Interviewer: The target is a flavin reductase family protein from Actinomycetes: MIDTVGPTSATLGHTSGAAVTTTDTDDRSQVVVDRVDAGDLRRMIARIPAPVTIVAAYSEHGPVGFTASSFVNISVDPPLVGFFVAESARSFEHFERVDRVAINVLADHQSELASVFAGKSEDKFAGIELDPTIPTAPVVTEAMGAIVGSVHGRGMVGDHLMVTVQVDSVVRRSHAPLVYQDRTFRVLTDLLS

The starting minibinder is: MSKSKTKWMRIKDYIAYVERQLADSDISEEDREEYQFILDQLLDFQELSGKRAQRIKFPVPLS

Predicted complex (target, then binder):
């Protein structure tokens, strides 16, 4: 989810790799712009609550999928959403080529399922019931819901493939969502309940 | 419901299976609507994906 390094001085570009650096002049009045610290960025991103999804597709070898916390709503008209796949992920090759996906938004009771799809299991879909009325992508019937569509576009952004999806159907259920924050699965609660 | 009734098919076989169900005059109106909904999705997918769709296998719940 996160990476990189921090700071000190920059006059424009004098030092390697930190947010605050020194100059030969010892002038403390100048702000030196440097690269953000990877640890700082990672820690900040970890605090931002994210949805937990399983992005899934059918392949010539059966269903494939992975756990993603990178879901993005893009627009309602045209109906676009997105997700990211790390270039280093085992599933990268699959999601480079698929034409249709289901983005399964996980329910608050599905943290174990999220862990399975984040891992390296060879049979992630074992025992999972799929919605038979949506034949073209794997929709998990126990999820909070699913967004189903065709891949609209792909592009590398940093070390991730950004995948945009034109949505053609949604499934909504009454379950509460699973949330990811502080590297922990969480549930939502109302303010002042 | 039973897993013994699920068969993995390529898209052409899946379409043919659904078309056979729709051709059966004895299916309920509810089942006919469901099969037609499935068929429309399969035909759309086949059109959009072309050659790649031919290699993908789908889990088909057999009646």

All structures and binding outcomes here are computed predictions, not measurements.

How do Q to V at position 41 and F to I at position 58 affect the binder?

Designer: Q41, in binder helix 2, hydrogen-bonds to the backbone of target T133 and touches P135, while binder F58, in strand 2, meets target Y58 and T136. The variant probably underperforms the start by far, so the start remains the running best. No reliable binding pose emerges, perhaps because valine's side chain cannot hydrogen-bond and isoleucine lacks an aromatic face.

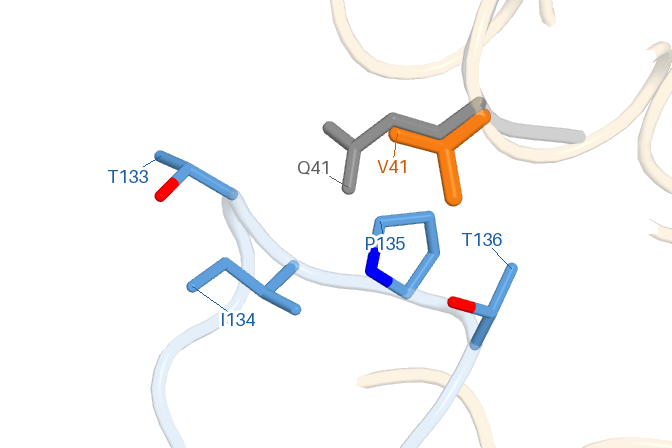
Q to V at position 41 is overlaid on the earlier pose near target T133 and P135, with the old side chain gray, the new orange and target residues blue. Dashes in these pictures mark polar contacts in a single prediction; the discussion ignores those that don't recur across predictions.

Interviewer: Where does a variant with I to L at position 38, Q to L at 41 and L to F at 42 land?

Designer: All three original residues lie against target P135, with the first two also reaching T133. It is predicted far below the running best. Its placement is uncertain, but reshaping this face of helix 2 may spoil the fit around the proline.

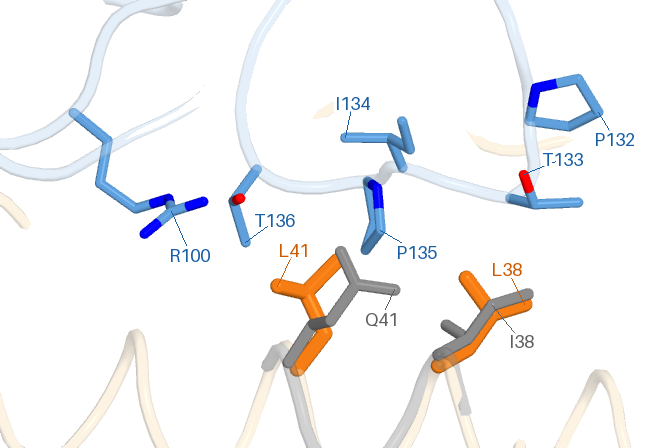
Q to L at position 41 and I to L at 38 are overlaid on the earlier pose near target T133 and P135.

Interviewer: How does binding shift, if at all, with R to L at position 55, I to L at 56 and F to M at 58?

Designer: Binder R55, in helix 3, forms a salt bridge with target E60. The binder's loop residue I56 touches target Y58 and S59, and its F58 shares that tyrosine. Predicted binding shifts downward. Without a dependable complex, no single substitution can be blamed.

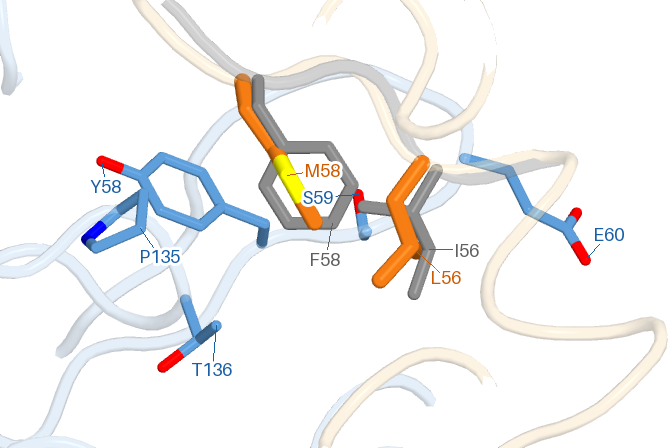
I to L at position 56 and F to M at 58 appear beside target Y58, S59 and T136.

Interviewer: Evaluate R to S at position 52, R to K at 55 and F to W at 58.

Designer: Binder R52, in helix 3, pairs with target D99 and hydrogen-bonds to the R97 backbone. The other two meet target E60, Y58 and T136. This probably underperforms badly. The pose is unresolved, though serine cannot form the salt bridge and tryptophan may be too bulky.

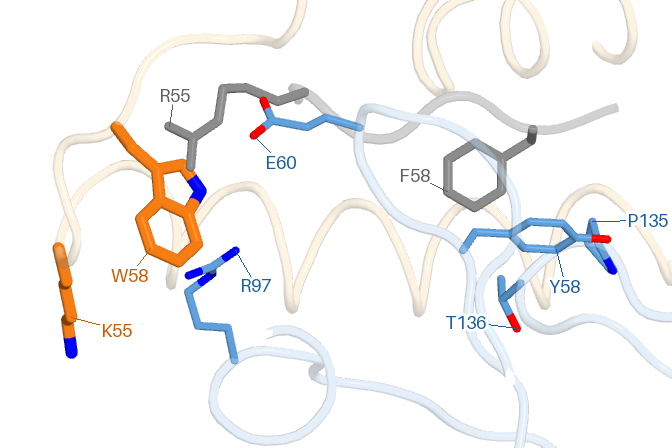
F to W at position 58 and R to K at 55 are overlaid on the earlier pose near target Y58 and E60.

Interviewer: Where do F to D at position 45, R to G at 55 and K to T at 57 leave the binder?

Designer: Its F45, in helix 2, rests against target R100 and T136, its R55 pairs with target E60, and its loop residue K57 only grazes target residues 58 to 60. The prediction falls far below the running best, with no clear placement. Aspartate removes a broad nonpolar surface, and glycine may loosen helix 3.

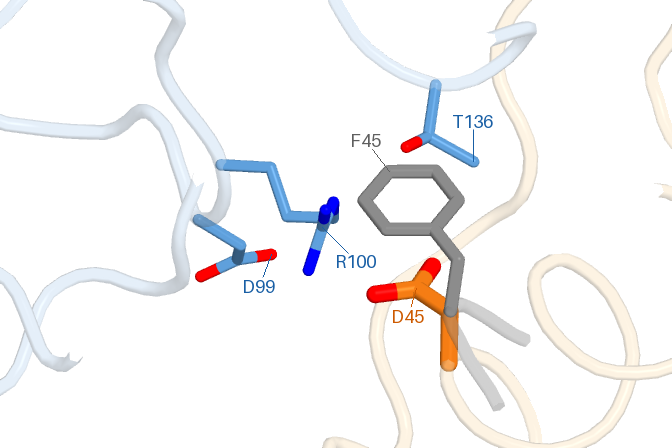
F to D at position 45 is overlaid on the earlier pose near target D99, R100 and T136.

Interviewer: Does binding shift with I to V at position 38, S to Y at 49 and P to I at 59?

Designer: In helix 2, binder I38 touches target T133 and P135, and binder S49 hydrogen-bonds to target D99. In strand 2, binder P59 meets target Y58. Predicted binding shifts upward, and all three substitutions enter the running best.

Valine keeps the same partners. Tyrosine lies against target D99 and R100 and hydrogen-bonds to S150, while isoleucine reaches target Y58, P63, F125 and L130. Binder K57 gains a backbone hydrogen bond with target S59, binder W8 trades target Y58 for G62, and binder F58 loses target T136. Covering more hydrophobic surface plausibly helps, though no substitution is isolated.

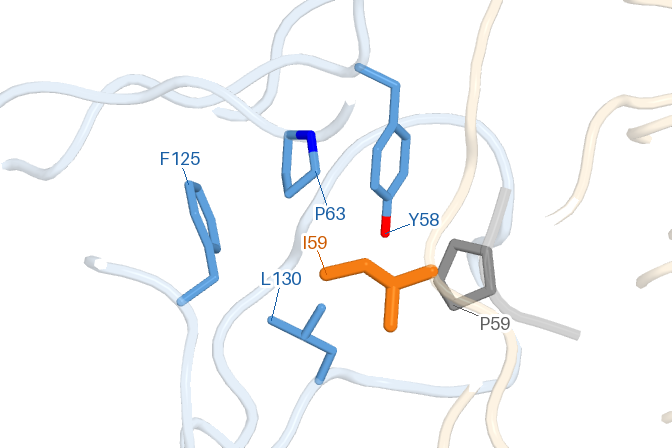
P to I at position 59 appears with target Y58, P63, F125 and L130.

Interviewer: How do Q to K at position 41, K to R at 57 and I to L at 59 compare?

Designer: Binder Q41 and K57 bond to the target backbone at T133 and S59, and binder I59 covers the hydrophobic patch. The variant probably underperforms the running best. Arginine keeps the backbone bond and leucine adds one to target Y58, but leucine loses target F125, and binder K41 and F37 no longer engage target T133. Those losses may outweigh the gain.

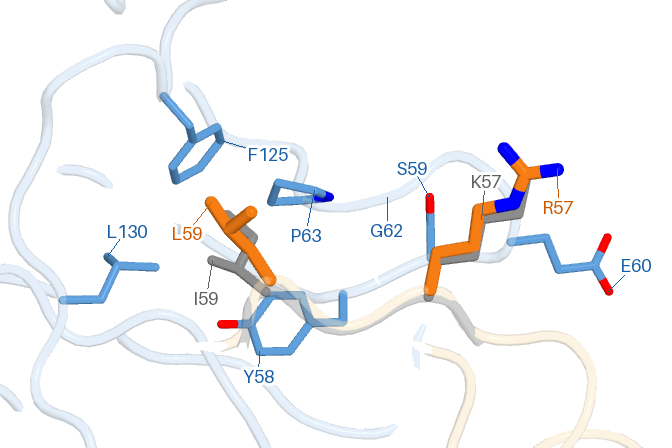
I to L at position 59 and K to R at 57 appear with target Y58, S59 and F125.

Interviewer: Where does V to L at position 38 with F to W at 45 land?

Designer: Binder V38 touches target T133 and P135, and binder F45 touches target R100 and T136. It is expected to land far below the running best. No trustworthy pose results, and the larger side chains may crowd the target loop.

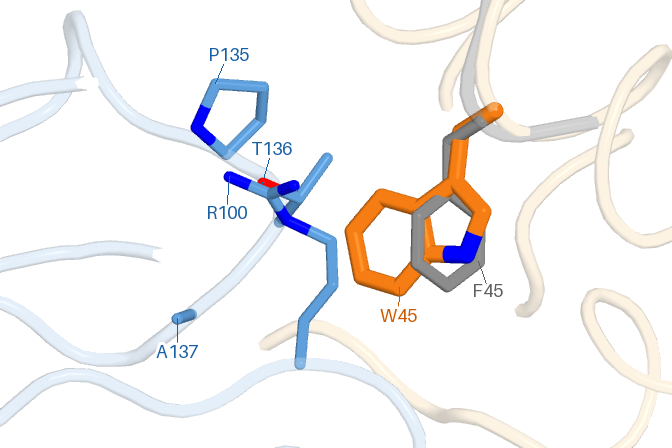
F to W at position 45 is overlaid on the earlier pose near target R100 and T136.

Interviewer: How does binding respond to L to Y at position 42, Y to T at 49 and R to K at 52?

Designer: The leucine contacts target P135, the tyrosine spans target D99, R100 and S150, and the arginine pairs with that same D99. Modelled binding shifts sharply downward, leaving the pose uncertain. Tyrosine may crowd the proline, while threonine is probably too short to reach S150.

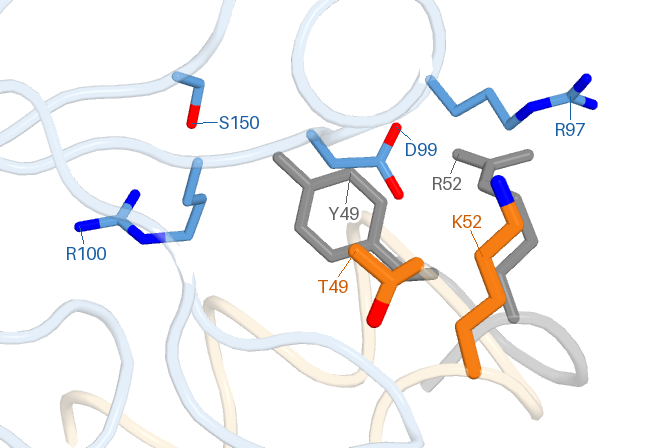
Y to T at position 49 and R to K at 52 appear with target D99, R100 and S150.

Interviewer: Evaluate F to R at position 45 with I to T at 56.

Designer: Binder F45 covers target R100 and T136, and binder I56 covers target Y58 and S59. This probably underperforms by a wide margin. There is no convincing complex, but both substitutions make nonpolar contacts polar, and arginine could repel target R100.

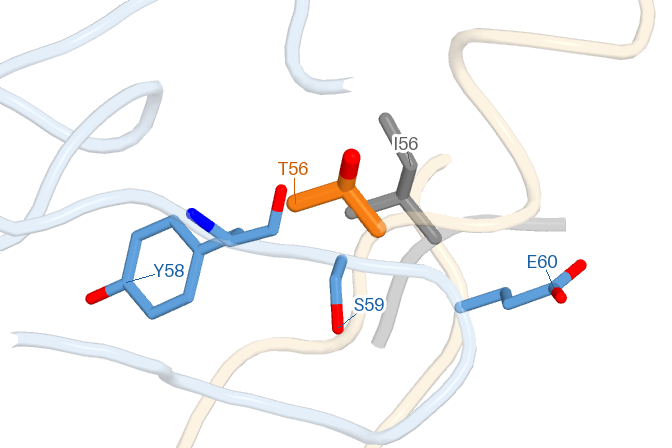
I to T at position 56 is overlaid on the earlier pose near target Y58 and S59.

Interviewer: Where do I to F at position 56, K to R at 57 and I to V at 59 place it?

Designer: This binder stretch runs along target Y58 and S59 into the hydrophobic patch. The variant is predicted far below the running best, with no settled pose. Phenylalanine may be too large for its site, and valine too short to cover the patch.

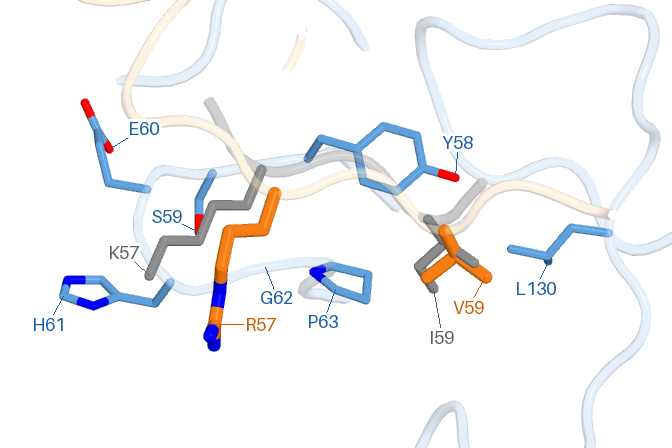
I to V at position 59 and K to R at 57 appear with target Y58, S59, P63 and L130.

Interviewer: Is there a shift with L to N at position 42 and R to L at 55?

Designer: Binder L42 sits against target P135, and binder R55 pairs with target E60. Computed binding shifts steeply downward. New contacts cannot be trusted, but polar asparagine may suit the proline ring poorly, and leucine offers the glutamate no opposite charge.

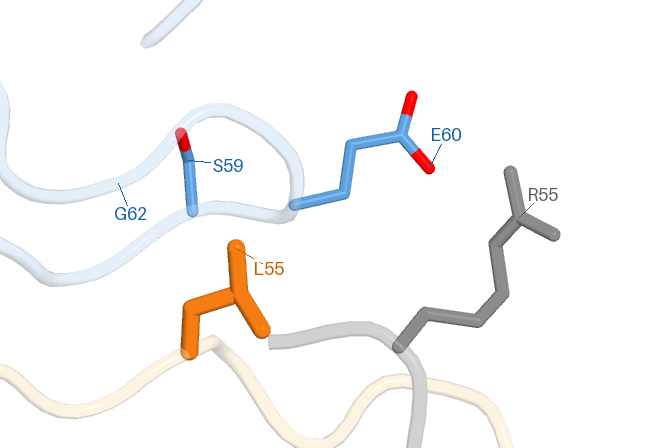
R to L at position 55 is overlaid on the earlier pose near target E60.

Interviewer: How does Y to F at both positions 14 and 49 compare?

Designer: Binder Y14, in helix 1, touches target P135, and binder Y49 meets target D99, R100 and S150. The variant probably underperforms greatly. Position 14 keeps its contact, but 49 retains only D99, losing the S150 hydrogen bond. Binder I59 and P61 also lose target F125 and P132, respectively. The missing hydroxyl at 49 is a plausible cause, though the one at 14 could matter too.

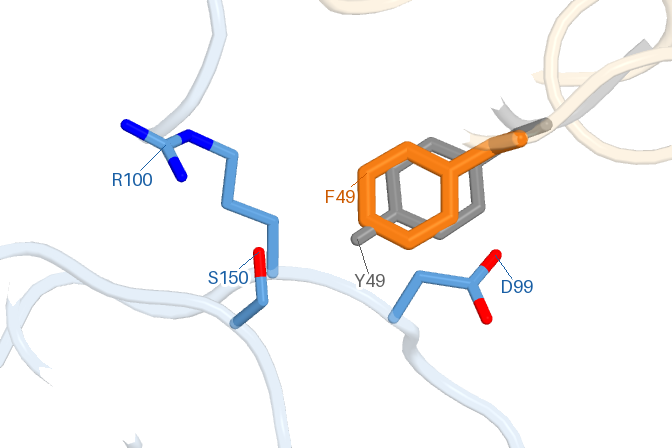
Y to F at position 49 appears with target D99, R100 and S150.

Interviewer: Where does E to L at position 34 with R to K at 55 land?

Designer: Binder E34, in helix 2, touches target T133, and binder R55 has its salt bridge to target E60. It is predicted above the running best, and both substitutions carry forward. Leucine reaches target P132 as well as T133, while lysine touches E60 without the bridge. Binder F58 regains target T136, and binder Y49 loses target R100. Added nonpolar contact may explain the gain, and the bridge appears dispensable here.

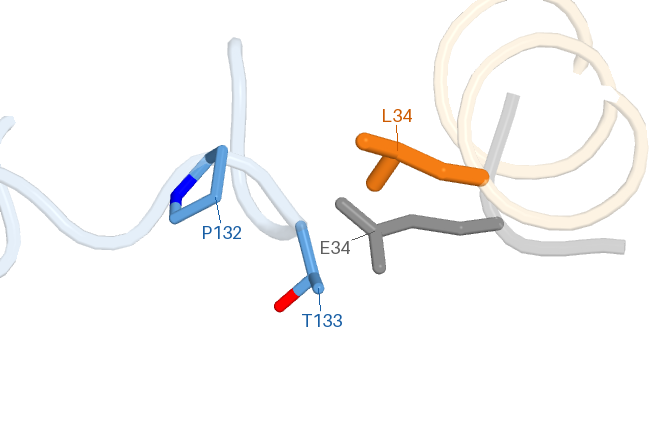
E to L at position 34 appears with target P132 and T133.

Interviewer: How does binding move, if at all, with Y to R at position 14, L to F at 34 and I to L at 56?

Designer: Binder Y14 meets target P135, binder L34 meets target P132 and T133, and binder I56 meets target Y58 and S59. Predicted binding shifts far downward, with no credible pose to explain why. Charge beside the proline or altered nonpolar shapes could contribute.

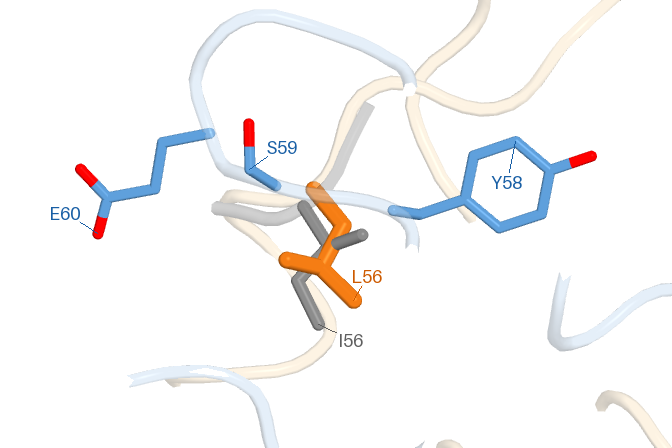
I to L at position 56 appears with target Y58, S59 and E60.

Interviewer: Which design is best overall?

Designer: It carries E to L at position 34, I to V at 38, S to Y at 49, R to K at 55 and P to I at 59. It has a confidently modelled interface and is predicted to bind far better than the start: MSKSKTKWMRIKDYIAYVERQLADSDISEEDRELYQFVLDQLLDFQELYGKRAQKIKFIVPLS

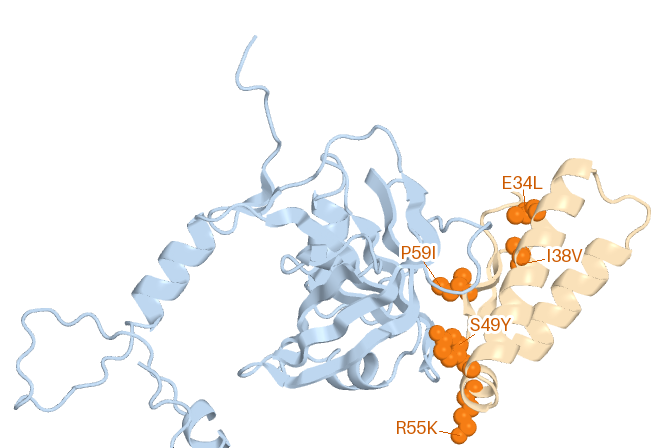
The final complex shows the target in pale blue and the binder in pale orange, with side chains that differ from the start as orange spheres.

Interviewer: What does this target want from a binder?

Designer: The predictions favor a close, mostly nonpolar fit around the target loop from P132 to T136, supplied by binder Y14, L34, F37, V38, L42 and F45, with Q41 hydrogen-bonding to the loop's backbone. Nearby, they favor tyrosine at 49 to reach target S150 and arginine at 52 to pair with target D99. Around target Y58, they favor binder I56, F58 and I59, the last extending to target F125 and L130, plus a backbone hydrogen bond from position 57 and a positive side chain at 55.

They argue against extra bulk at 38, 42 and 45, polar replacements at 42, 45 and 56, and giving up the hydrogen bonds at 41 and 49. Because the substitutions come in groups, each of these preferences remains an inference.